Designing a minibinder for a YadA-like adhesin head

A tryptophan stands out in a site otherwise made largely of valine, isoleucine and small polar residues, set on β-strands and their connecting loops. The target is the trimeric autotransporter adhesin YadA-like head domain-containing protein of Rodentibacter genomosp. 2, possibly just one domain of it.

Target sequence: MTKSEQGVQVGSRSNVNASARGILVGNRGNVTNSGYASAIGSYGVNVTNSGYSSSVGTNTITNQSYGAINIGPHGKVDNSQLATNVGPWSEINRSEQAIAVGRNAKALDSVASTVVGTYAKANVSNNLLQWDVMLR

The starting binder, 89 residues with three helices: MSERERIRLARREFRRAERAISAYSEAAEDEEIEEILRDVEEAENAEIRLRRRSGLPDERYYLRVKAFRSFIEILRRALRRRRRARASS

A model of the two together, with the target as the first chain:
Amino acid sequence: MTKSEQGVQVGSRSNVNASARGILVGNRGNVTNSGYASAIGSYGVNVTNSGYSSSVGTNTITNQSYGAINIGPHGKVDNSQLATNVGPWSEINRSEQAIAVGRNAKALDSVASTVVGTYAKANVSNNLLQWDVMLR
Amino acid sequence: MSERERIRLARREFRRAERAISAYSEAAEDEEIEEILRDVEEAENAEIRLRRRSGLPDERYYLRVKAFRSFIEILRRALRRRRRARASS
């Protein structure tokens, strides 16, 4: 059944609610209060209060992050509008306009930071630029 | 914040993200690049194929697709350079 908000919903046990033109593909996914959002993954893609966001990958979580990009399985973007999070297990939290690229790359409490590299991390570091740090 | 301002900021942030993807592509291992390339390819494919059904596209849709295409090309180009370098050694 096609949703009345001109969106797309494909998958079982999935919900698109209060999200005009939202897209959800995958099982057990959720897109709520997130107009124009896209949520794509085989399982568990969860987008809440994040209009105009894009979330791609199984078990991604995007919350309170208007306009965010969250790509990679298990990626998490929370309270971070306009953030860009790319990589499996990457995370951006309370870091609006932050960028994290790499598996397990993390920007935490780091507004406008740029974190690049596998396991690269910024914590309580606003406007930090961190490139190519391999923390092994 | 106005809608026009939000679109302008989104475009600026996508340009920053392009630079971050490029830096990543220069430093990461081939397998790591391939891993996120597959994820971004899935994102672009889904946006193009599924958004057609949601009615008239808007500027934010085109910004996302353009950004994903740019990320993909950066990652693919990096992998091609690495393959050529190995073939020449």

Every structure and outcome here comes from computer prediction, and none is measured. Each candidate is made from the baseline, the best design so far. Replaced residues belong to the binder, and the residues they contact belong to the target.

What does I21D/D39Y/A46R/R60I do to the bound state? In helix 1, Ile21 rests on Val86 and Val101. In helix 2, Asp39 meets Gly72 and Ala46 meets Ile40, while Arg60 in helix 3 hydrogen-bonds to Tyr52. The bound state is predicted to be greatly destabilised. No reliable placement emerges. Burying charges against valine and isoleucine is a plausible cost, though no single replacement can be blamed.

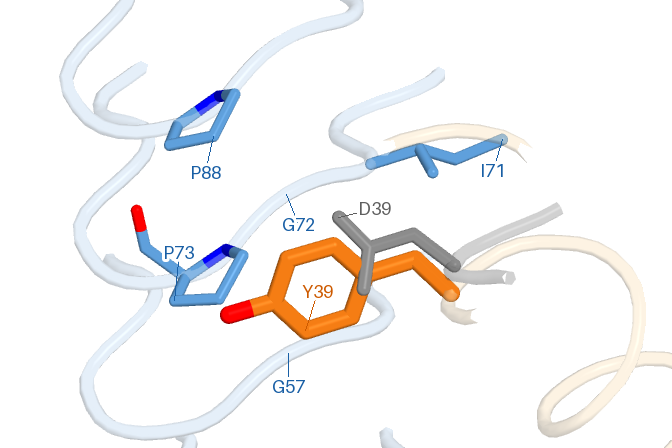
D39Y laid onto the earlier pose near target Gly72, Pro73 and Pro88, with the old side chain gray, the new one orange and target residues blue. Here and below, any dashes link polar atoms that lie close in one sampled model; the discussion ignores those that don't recur across predictions.

Is binding increased, decreased or unchanged by R6M/E13D/R19E/L50E? In helix 1, Arg6 touches Tyr66, Glu13 touches Gln97 and Arg19 grazes Trp131. Leu50 in helix 2 covers target Ile23 and Val25. Predicted binding is decreased. Met6 spreads across Tyr52, Tyr66, Gly67 and Leu82, but Asp13 only brushes Leu82, Glu19 has no lasting partner and Glu50 shifts to Val8. Losing the leucine's nonpolar cover may outweigh the methionine's gains.

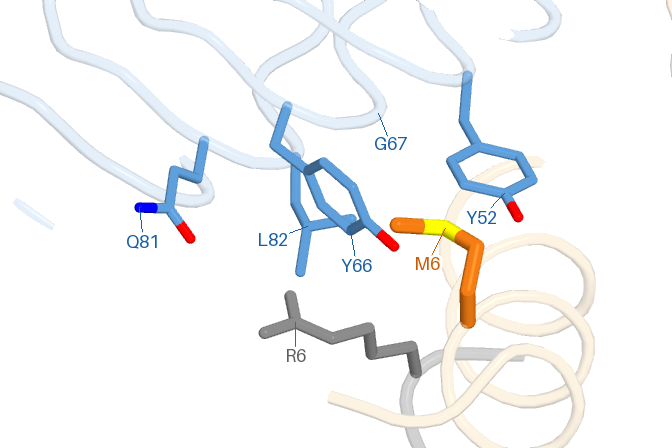
R6M beside target Tyr52, Tyr66, Gly67 and Leu82.

Which way does binding move with A43L/R53E/R60M/F68Y? In helix 2, Ala43 sits on target Val56 and Arg53 skims Val8. In helix 3, Arg60 bonds to Tyr52 and Phe68 lies on Ile69 and Ile71. Predicted binding stays about flat, and the baseline is kept. Leu43 adds Ser54 and Ile71, Glu53 has no steady contact, and Met60 touches Tyr52 without a hydrogen bond. Tyr68 trades its isoleucine packing for a bond to Ser54. Gains and losses may cancel.

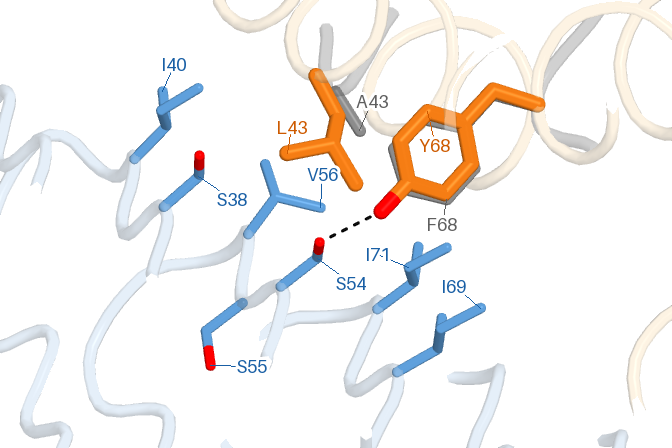
A43L/F68Y near target Ser54, Val56, Ile69 and Ile71.

Does the R6V/I36Y variant bind more tightly than the baseline? Arg6 lies against Tyr66, and Ile36 in helix 2 against Val86. No, it is predicted to bind far more weakly. Its position on the target is uncertain. A tyrosine ring may fit poorly where a compact isoleucine meets the strand, although shortening Arg6 could also contribute.

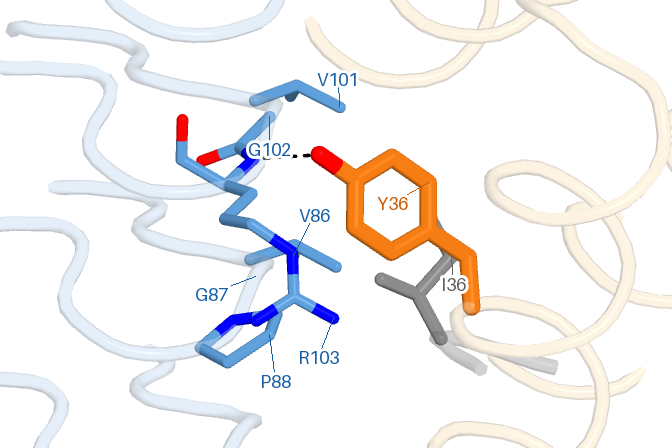
I36Y near target Val86, Pro88 and Val101.

Can A17R/A23I/V40I/A43H be regarded as beneficial? In helix 1, Ala17 touches Thr84 and Ala23 touches Trp131. In helix 2, Val40 meets Ile71 and Ala43 meets target Val56. No, the prediction is that it is detrimental. Arg17 hydrogen-bonds to Thr84 and the Gly67 backbone, binder Ile23 adds Val116, Ile40 of the binder keeps Ile71, and His43 reaches target Ile40. However, binder Phe14, Glu35 and Ala46 lose their packing. Enlarging four side chains together may disturb how the helices sit.

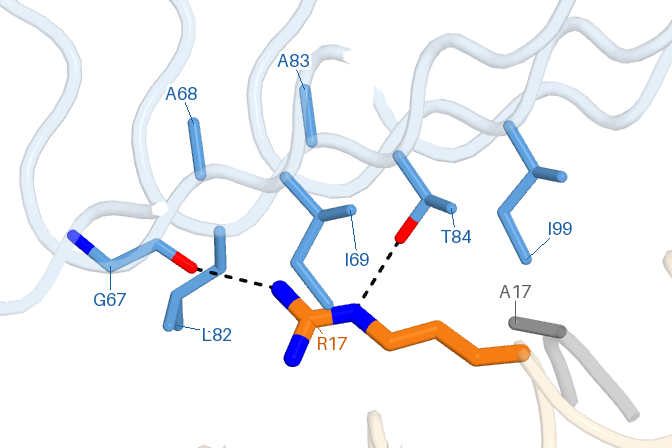
A17R beside target Gly67, Ile69 and Thr84.

How does L50D affect the bound state? Leu50 covers target Ile23 and Val25. The modelled bound state is destabilised. Asp50 keeps only target Ile23, and binder Arg60 loses its bond to Tyr52. This lone replacement agrees with the candidate carrying L50E: a carboxylate probably pays to shed water and gets little back from a nonpolar patch.

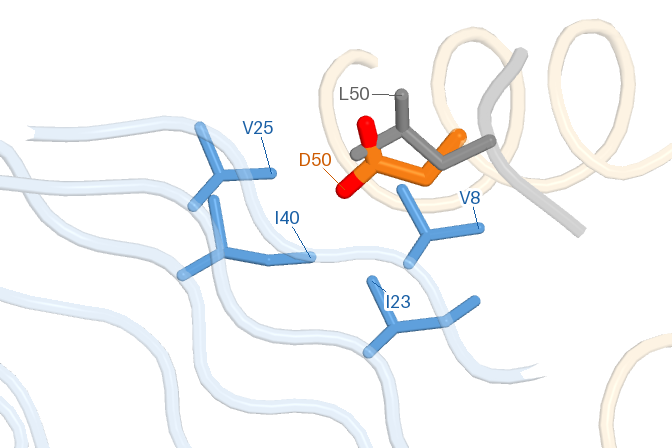
L50D near target Val8, Ile23, Val25 and Ile40.

Does R16Y/A20L increase binding, decrease it or leave it unchanged? Arg16 in helix 1 lies on Ile99 and hydrogen-bonds to Thr114 and the backbones of Gln97 and Ala112. Ala20, a turn away, lightly touches Ile99, Val101, Thr114, Val116 and Trp131. Predicted binding is sharply decreased. No dependable complex forms in the model. Tyrosine cannot reproduce arginine's spread of hydrogen bonds, and leucine may overfill the space around alanine.

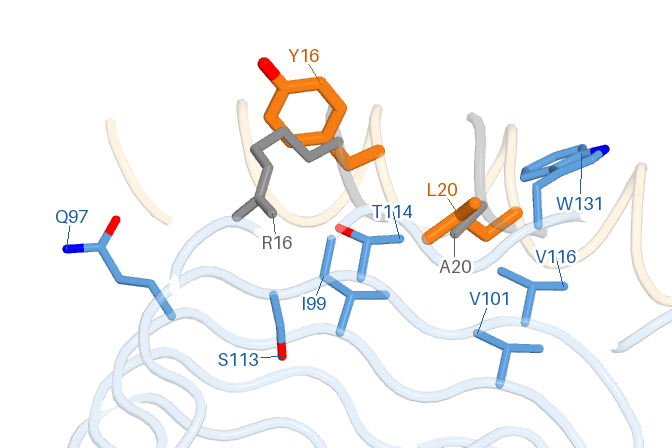
R16Y/A20L near target Gln97, Ile99, Thr114 and Trp131.

In which direction does I36M/F68L move binding? Ile36 rests on Val86, and Phe68 on Ile69 and Ile71. Computed binding moves steeply downward. The binder finds no well-defined position. Both new residues are hydrophobic, so shape may be what matters: methionine lacks isoleucine's branch, and leucine offers less surface than phenylalanine.

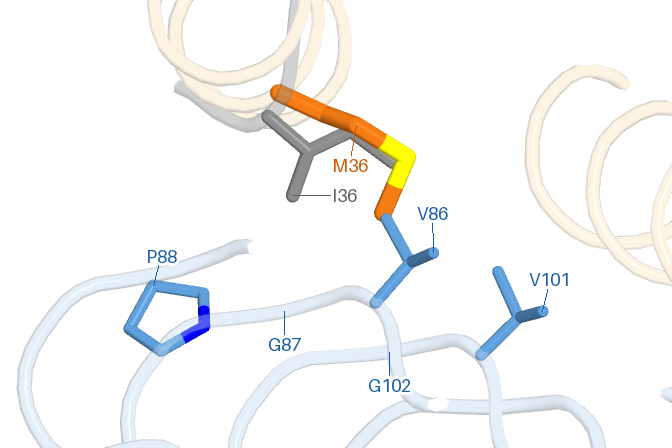
I36M laid onto the earlier pose near target Val86, Pro88 and Val101.

Is binding tighter with A23L/Y24K/L50H/R64E? Ala23 touches Trp131, Tyr24 in helix 1 covers Val101, Gly102 and Val116, and Leu50 covers target Ile23 and Val25. Arg64 in helix 3 hydrogen-bonds to Ser54 and the Tyr36 backbone. No, predicted binding is much weaker. There is no trustworthy arrangement to inspect. Two nonpolar patches receive polar partners and a hydrogen-bond donor becomes an acceptor, any of which could be costly.

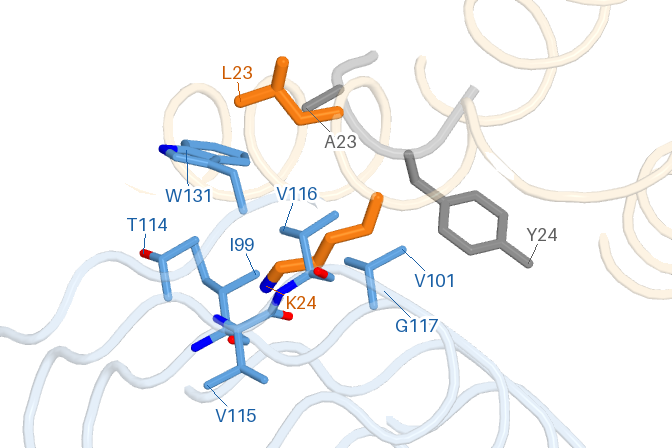
A23L/Y24K laid onto the earlier pose near target Val101, Val116 and Trp131.

Does Y24R/I36M benefit engagement of the target? Tyr24 lies over Val101, Gly102 and Val116, with Ile36 nearby on Val86. No, it is predicted to be highly detrimental. The placement is again unresolved. Arginine, like lysine, probably suits the valines less than a ring does, but I36M also appears in an earlier steep decline and could account for this one.

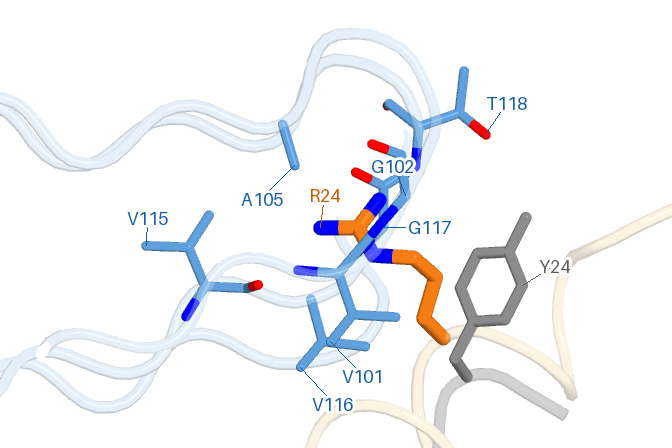
Y24R laid onto the earlier pose near target Val101, Gly102 and Val116.

What is the impact of Y24F/D39L on the bound state? Tyr24 covers Val101, Gly102 and Val116, while Asp39 touches Gly72. The bound state is predicted to be stabilised, and this candidate becomes the baseline. Phe24 keeps both valines, and Leu39 spreads over Gly72, Pro73, Gly87 and Pro88. Retaining the ring while exchanging a charge for a nonpolar side chain of moderate size plausibly suits these surfaces, though the two contributions cannot be separated.

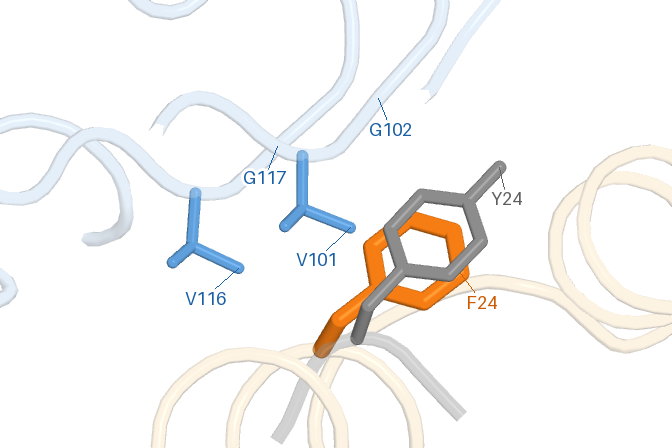
Y24F beside target Val101, Gly102 and Val116.

Is binding increased, decreased or unchanged by A43L alone? In the new baseline, Ala43 touches target Val56 and Ile71. Predicted binding is decreased. Leu43 adds Ser54, but in helix 1 Arg6 loses Tyr52 and Tyr66, and Glu13 loses its hydrogen bond to Gln97. The extra bulk may shift the binder. In the earlier, neutral candidate containing A43L, the accompanying replacements or the different baseline may have masked this cost.

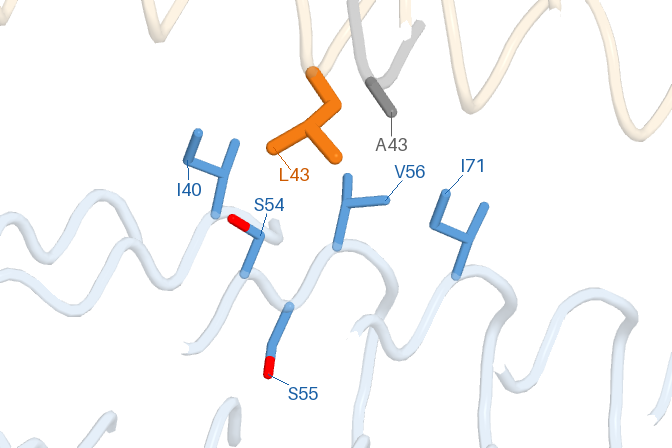
A43L near target Ser54, Val56 and Ile71.

Where does binding go with A17L/I21M/E32F/R64A? Ala17 touches Thr84, Ile21 touches Val101, and Glu32 in helix 2 hydrogen-bonds to Thr118. Arg64 now bonds to Ser38 and the Tyr52 backbone while lying on Ser54 and Ile69. Predicted binding goes far downward. The model cannot settle on a complex. Phenylalanine and alanine cannot make the side-chain hydrogen bonds they displace, which is one possible cause among several.

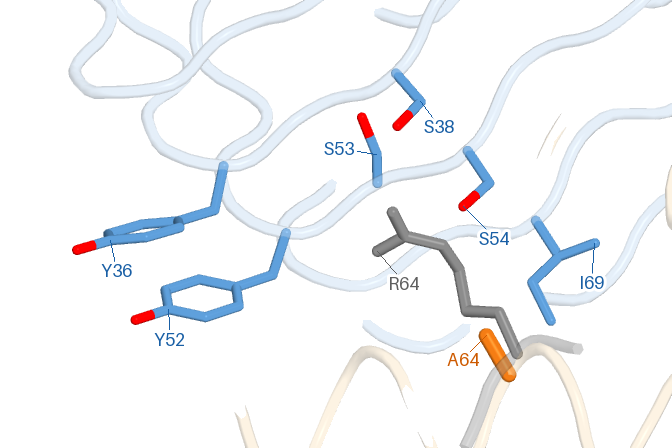
R64A near target Ser38, Tyr52, Ser54 and Ile69.

Does the Y61V variant bind more tightly than the baseline? Tyr61 in helix 3 has no consistent contact with the target. Yes, it is predicted to bind more tightly, and Y61V is carried forward. Val61 nestles against Tyr36 and Tyr52, and binder Arg51 gains hydrogen bonds to the Arg21 and Ala37 backbones. A few packing contacts lapse elsewhere. The smaller side chain seems to fit against the target's rings in a way tyrosine does not.

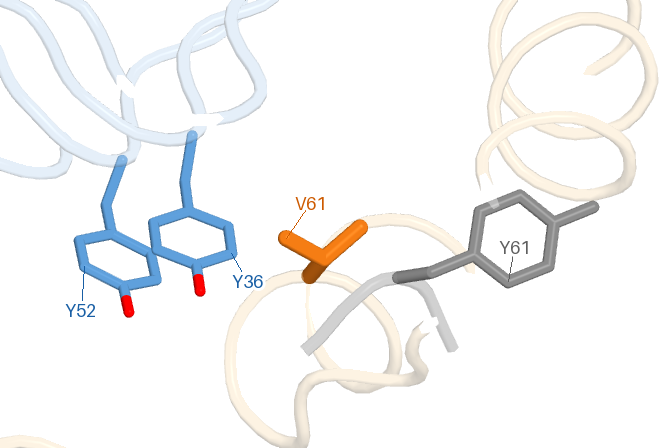
Y61V beside target Tyr36 and Tyr52.

Is F14H/R16I/V40L/R51E beneficial? Phe14 in helix 1 rests on Ile69, Arg16 bonds to Gln97, Ala112 and Thr114, and Val40 grazes Ile71 and Val86. Arg51 in helix 2 lies on target Ile23 and bonds to Ser38 and the backbones of Arg21, Tyr36 and Ala37. No, it is predicted to be very detrimental. Leu40 settles on Ile71, but His14 only brushes Ile69, Ile16 keeps just Ile99, and Glu51 loses steady contact. Dismantling both arginine networks is the likeliest explanation.

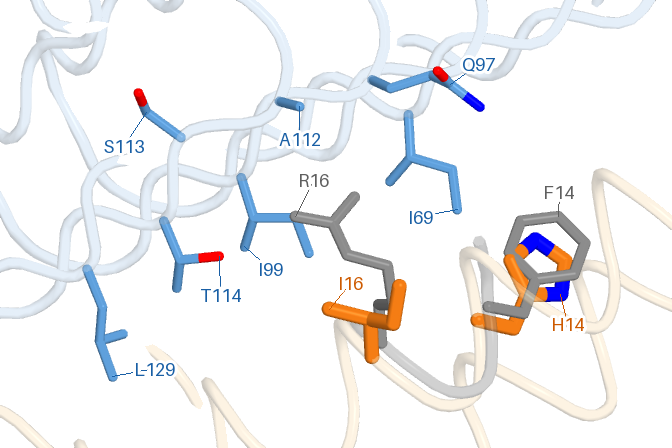
F14H/R16I near target Ile69, Gln97, Ile99 and Thr114.

How does the bound state respond to E32D? Glu32 hydrogen-bonds to Thr118. The computed bound state is strongly destabilised. Asp32 forms a salt bridge with Arg103 instead, while binder Phe24 loses Val116 and Glu13 loses Leu82 and Gln97. The charge is the same, so reach probably matters, although the contacts do not fully explain so large an effect.

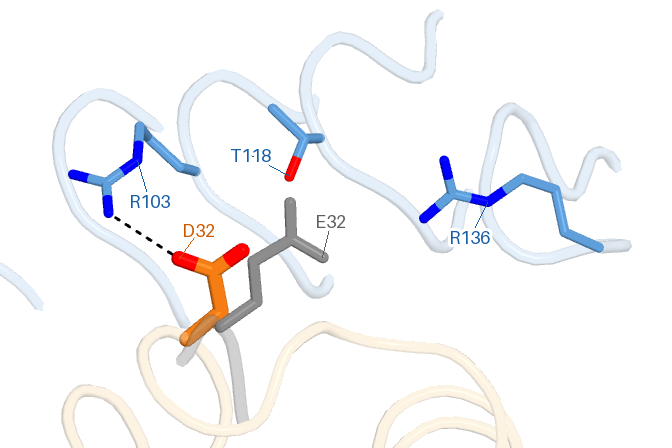
E32D near target Arg103 and Thr118.

Does E13M/A17R/A23I/L56V leave binding increased, decreased or unchanged? Glu13 touches Leu82 and bonds to Gln97, Ala17 touches Thr84, and Ala23 touches Trp131. Leu56, in the loop after helix 2, meets Arg21. Predicted binding is increased, and all four replacements enter the baseline. Met13 lies on Gln97 and Ile99, and Arg17 crosses Ile69 and bonds to Thr84 and the Gly67 backbone. Binder Ile23 and Val56 keep their predecessors' partners. A17R/A23I previously fares worse alongside V40I/A43H on the starting design, so context evidently matters, and leaving positions 40 and 43 small may help.

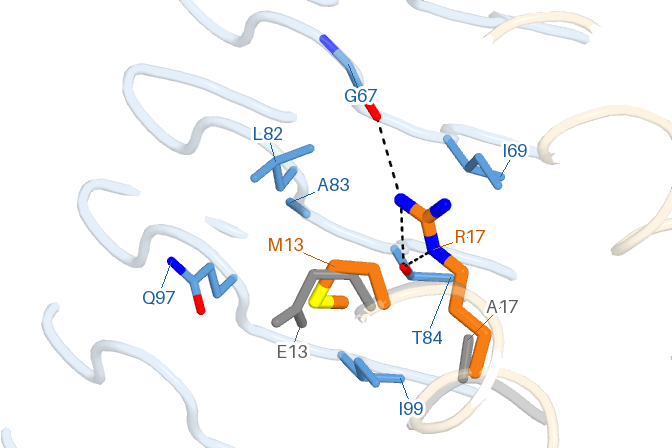
E13M/A17R near target Gly67, Thr84, Gln97 and Ile99.

Which way does R17F/E42A move binding? Arg17 lies on Ile69 and bonds to Thr84 and Gly67, while Glu42 in helix 2 leans on target Val56. Predicted binding moves sharply downward. Phe17 packs against Thr84, Val86, Ile99 and Val101 but loses the hydrogen bonds, and Ala42 has no stable partner. Binder Ala20 also loses Ile99. The ring may crowd this region, and the missing glutamate may share the blame.

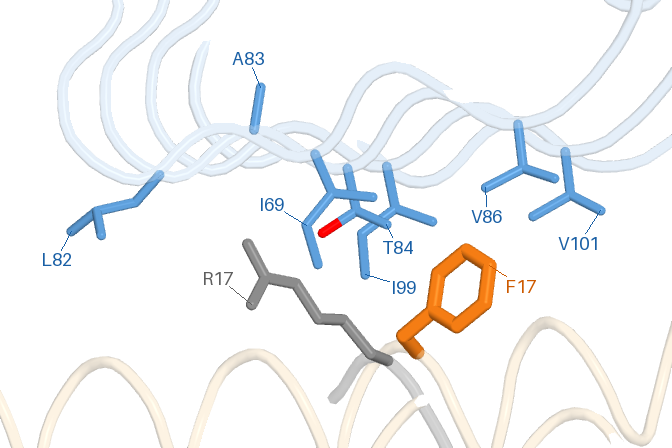
R17F near target Thr84, Val86, Ile99 and Val101.

Does R16M/A20V bind more tightly than the baseline? Arg16 bonds to Gln97, Ala112 and Thr114, and both it and Ala20 touch Ile99. No, binding is expected to be far weaker. No credible placement results. Methionine has length but lacks arginine's donors, and valine may crowd position 20. Every candidate that removes Arg16 declines steeply, although none changes it alone.

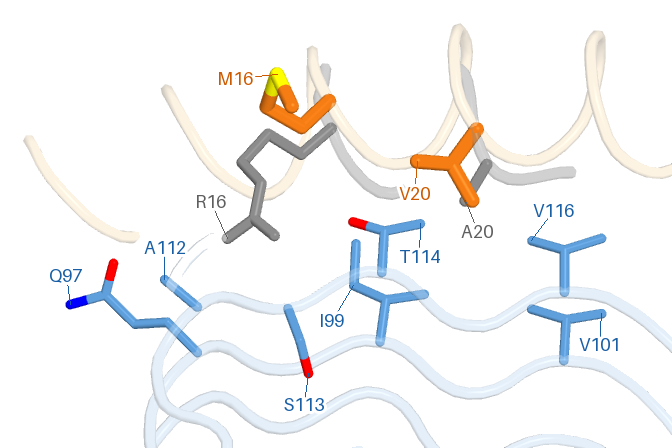
R16M/A20V laid onto the earlier pose near target Gln97, Ile99, Ala112 and Thr114.

The best design carries E13M/A17R/A23I/Y24F/D39L/L56V/Y61V. It is predicted to bind far better than the starting design, with a confidently modelled interface.

Final sequence: MSERERIRLARRMFRRRERAISIFSEAAEDEEIEEILRLVEEAENAEIRLRRRSGVPDERVYLRVKAFRSFIEILRRALRRRRRARASS

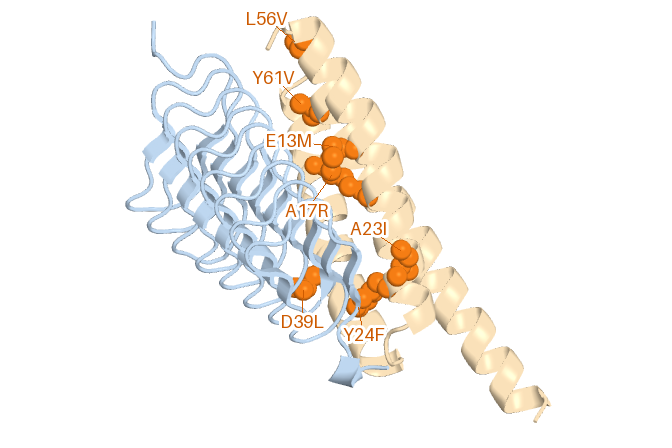
The whole final complex, with the target pale blue, the binder pale orange and side chains that differ from the start as orange spheres.

The predictions favor a binder that covers the target's nonpolar strands and hydrogen-bonds to the serines, threonines and backbone around them. Arginines at binder positions 16, 51 and 64 supply much of that bonding, joined in the best design by Arg17. Position 32 favors glutamate, which reaches Thr118, over the shorter aspartate.

For packing, the predictions favor phenylalanine at binder position 24 over Val101 and Val116, isoleucines at 21 and 36 on Val101 and Val86, and phenylalanine at 68 on Ile69 and Ile71. They also favor leucine at 39 on the glycine and proline loops, leucine at 50 on target Ile23 and Val25, and valine at 61 against Tyr36 and Tyr52. Only the preferences at 32, 43, 50 and 61 are tested by single replacements, so the others are less certain. The changes to avoid are charges on the nonpolar patches, removal of the arginine networks, and added bulk at position 43 and probably 20, where alanine appears to let the helices lie close to the target.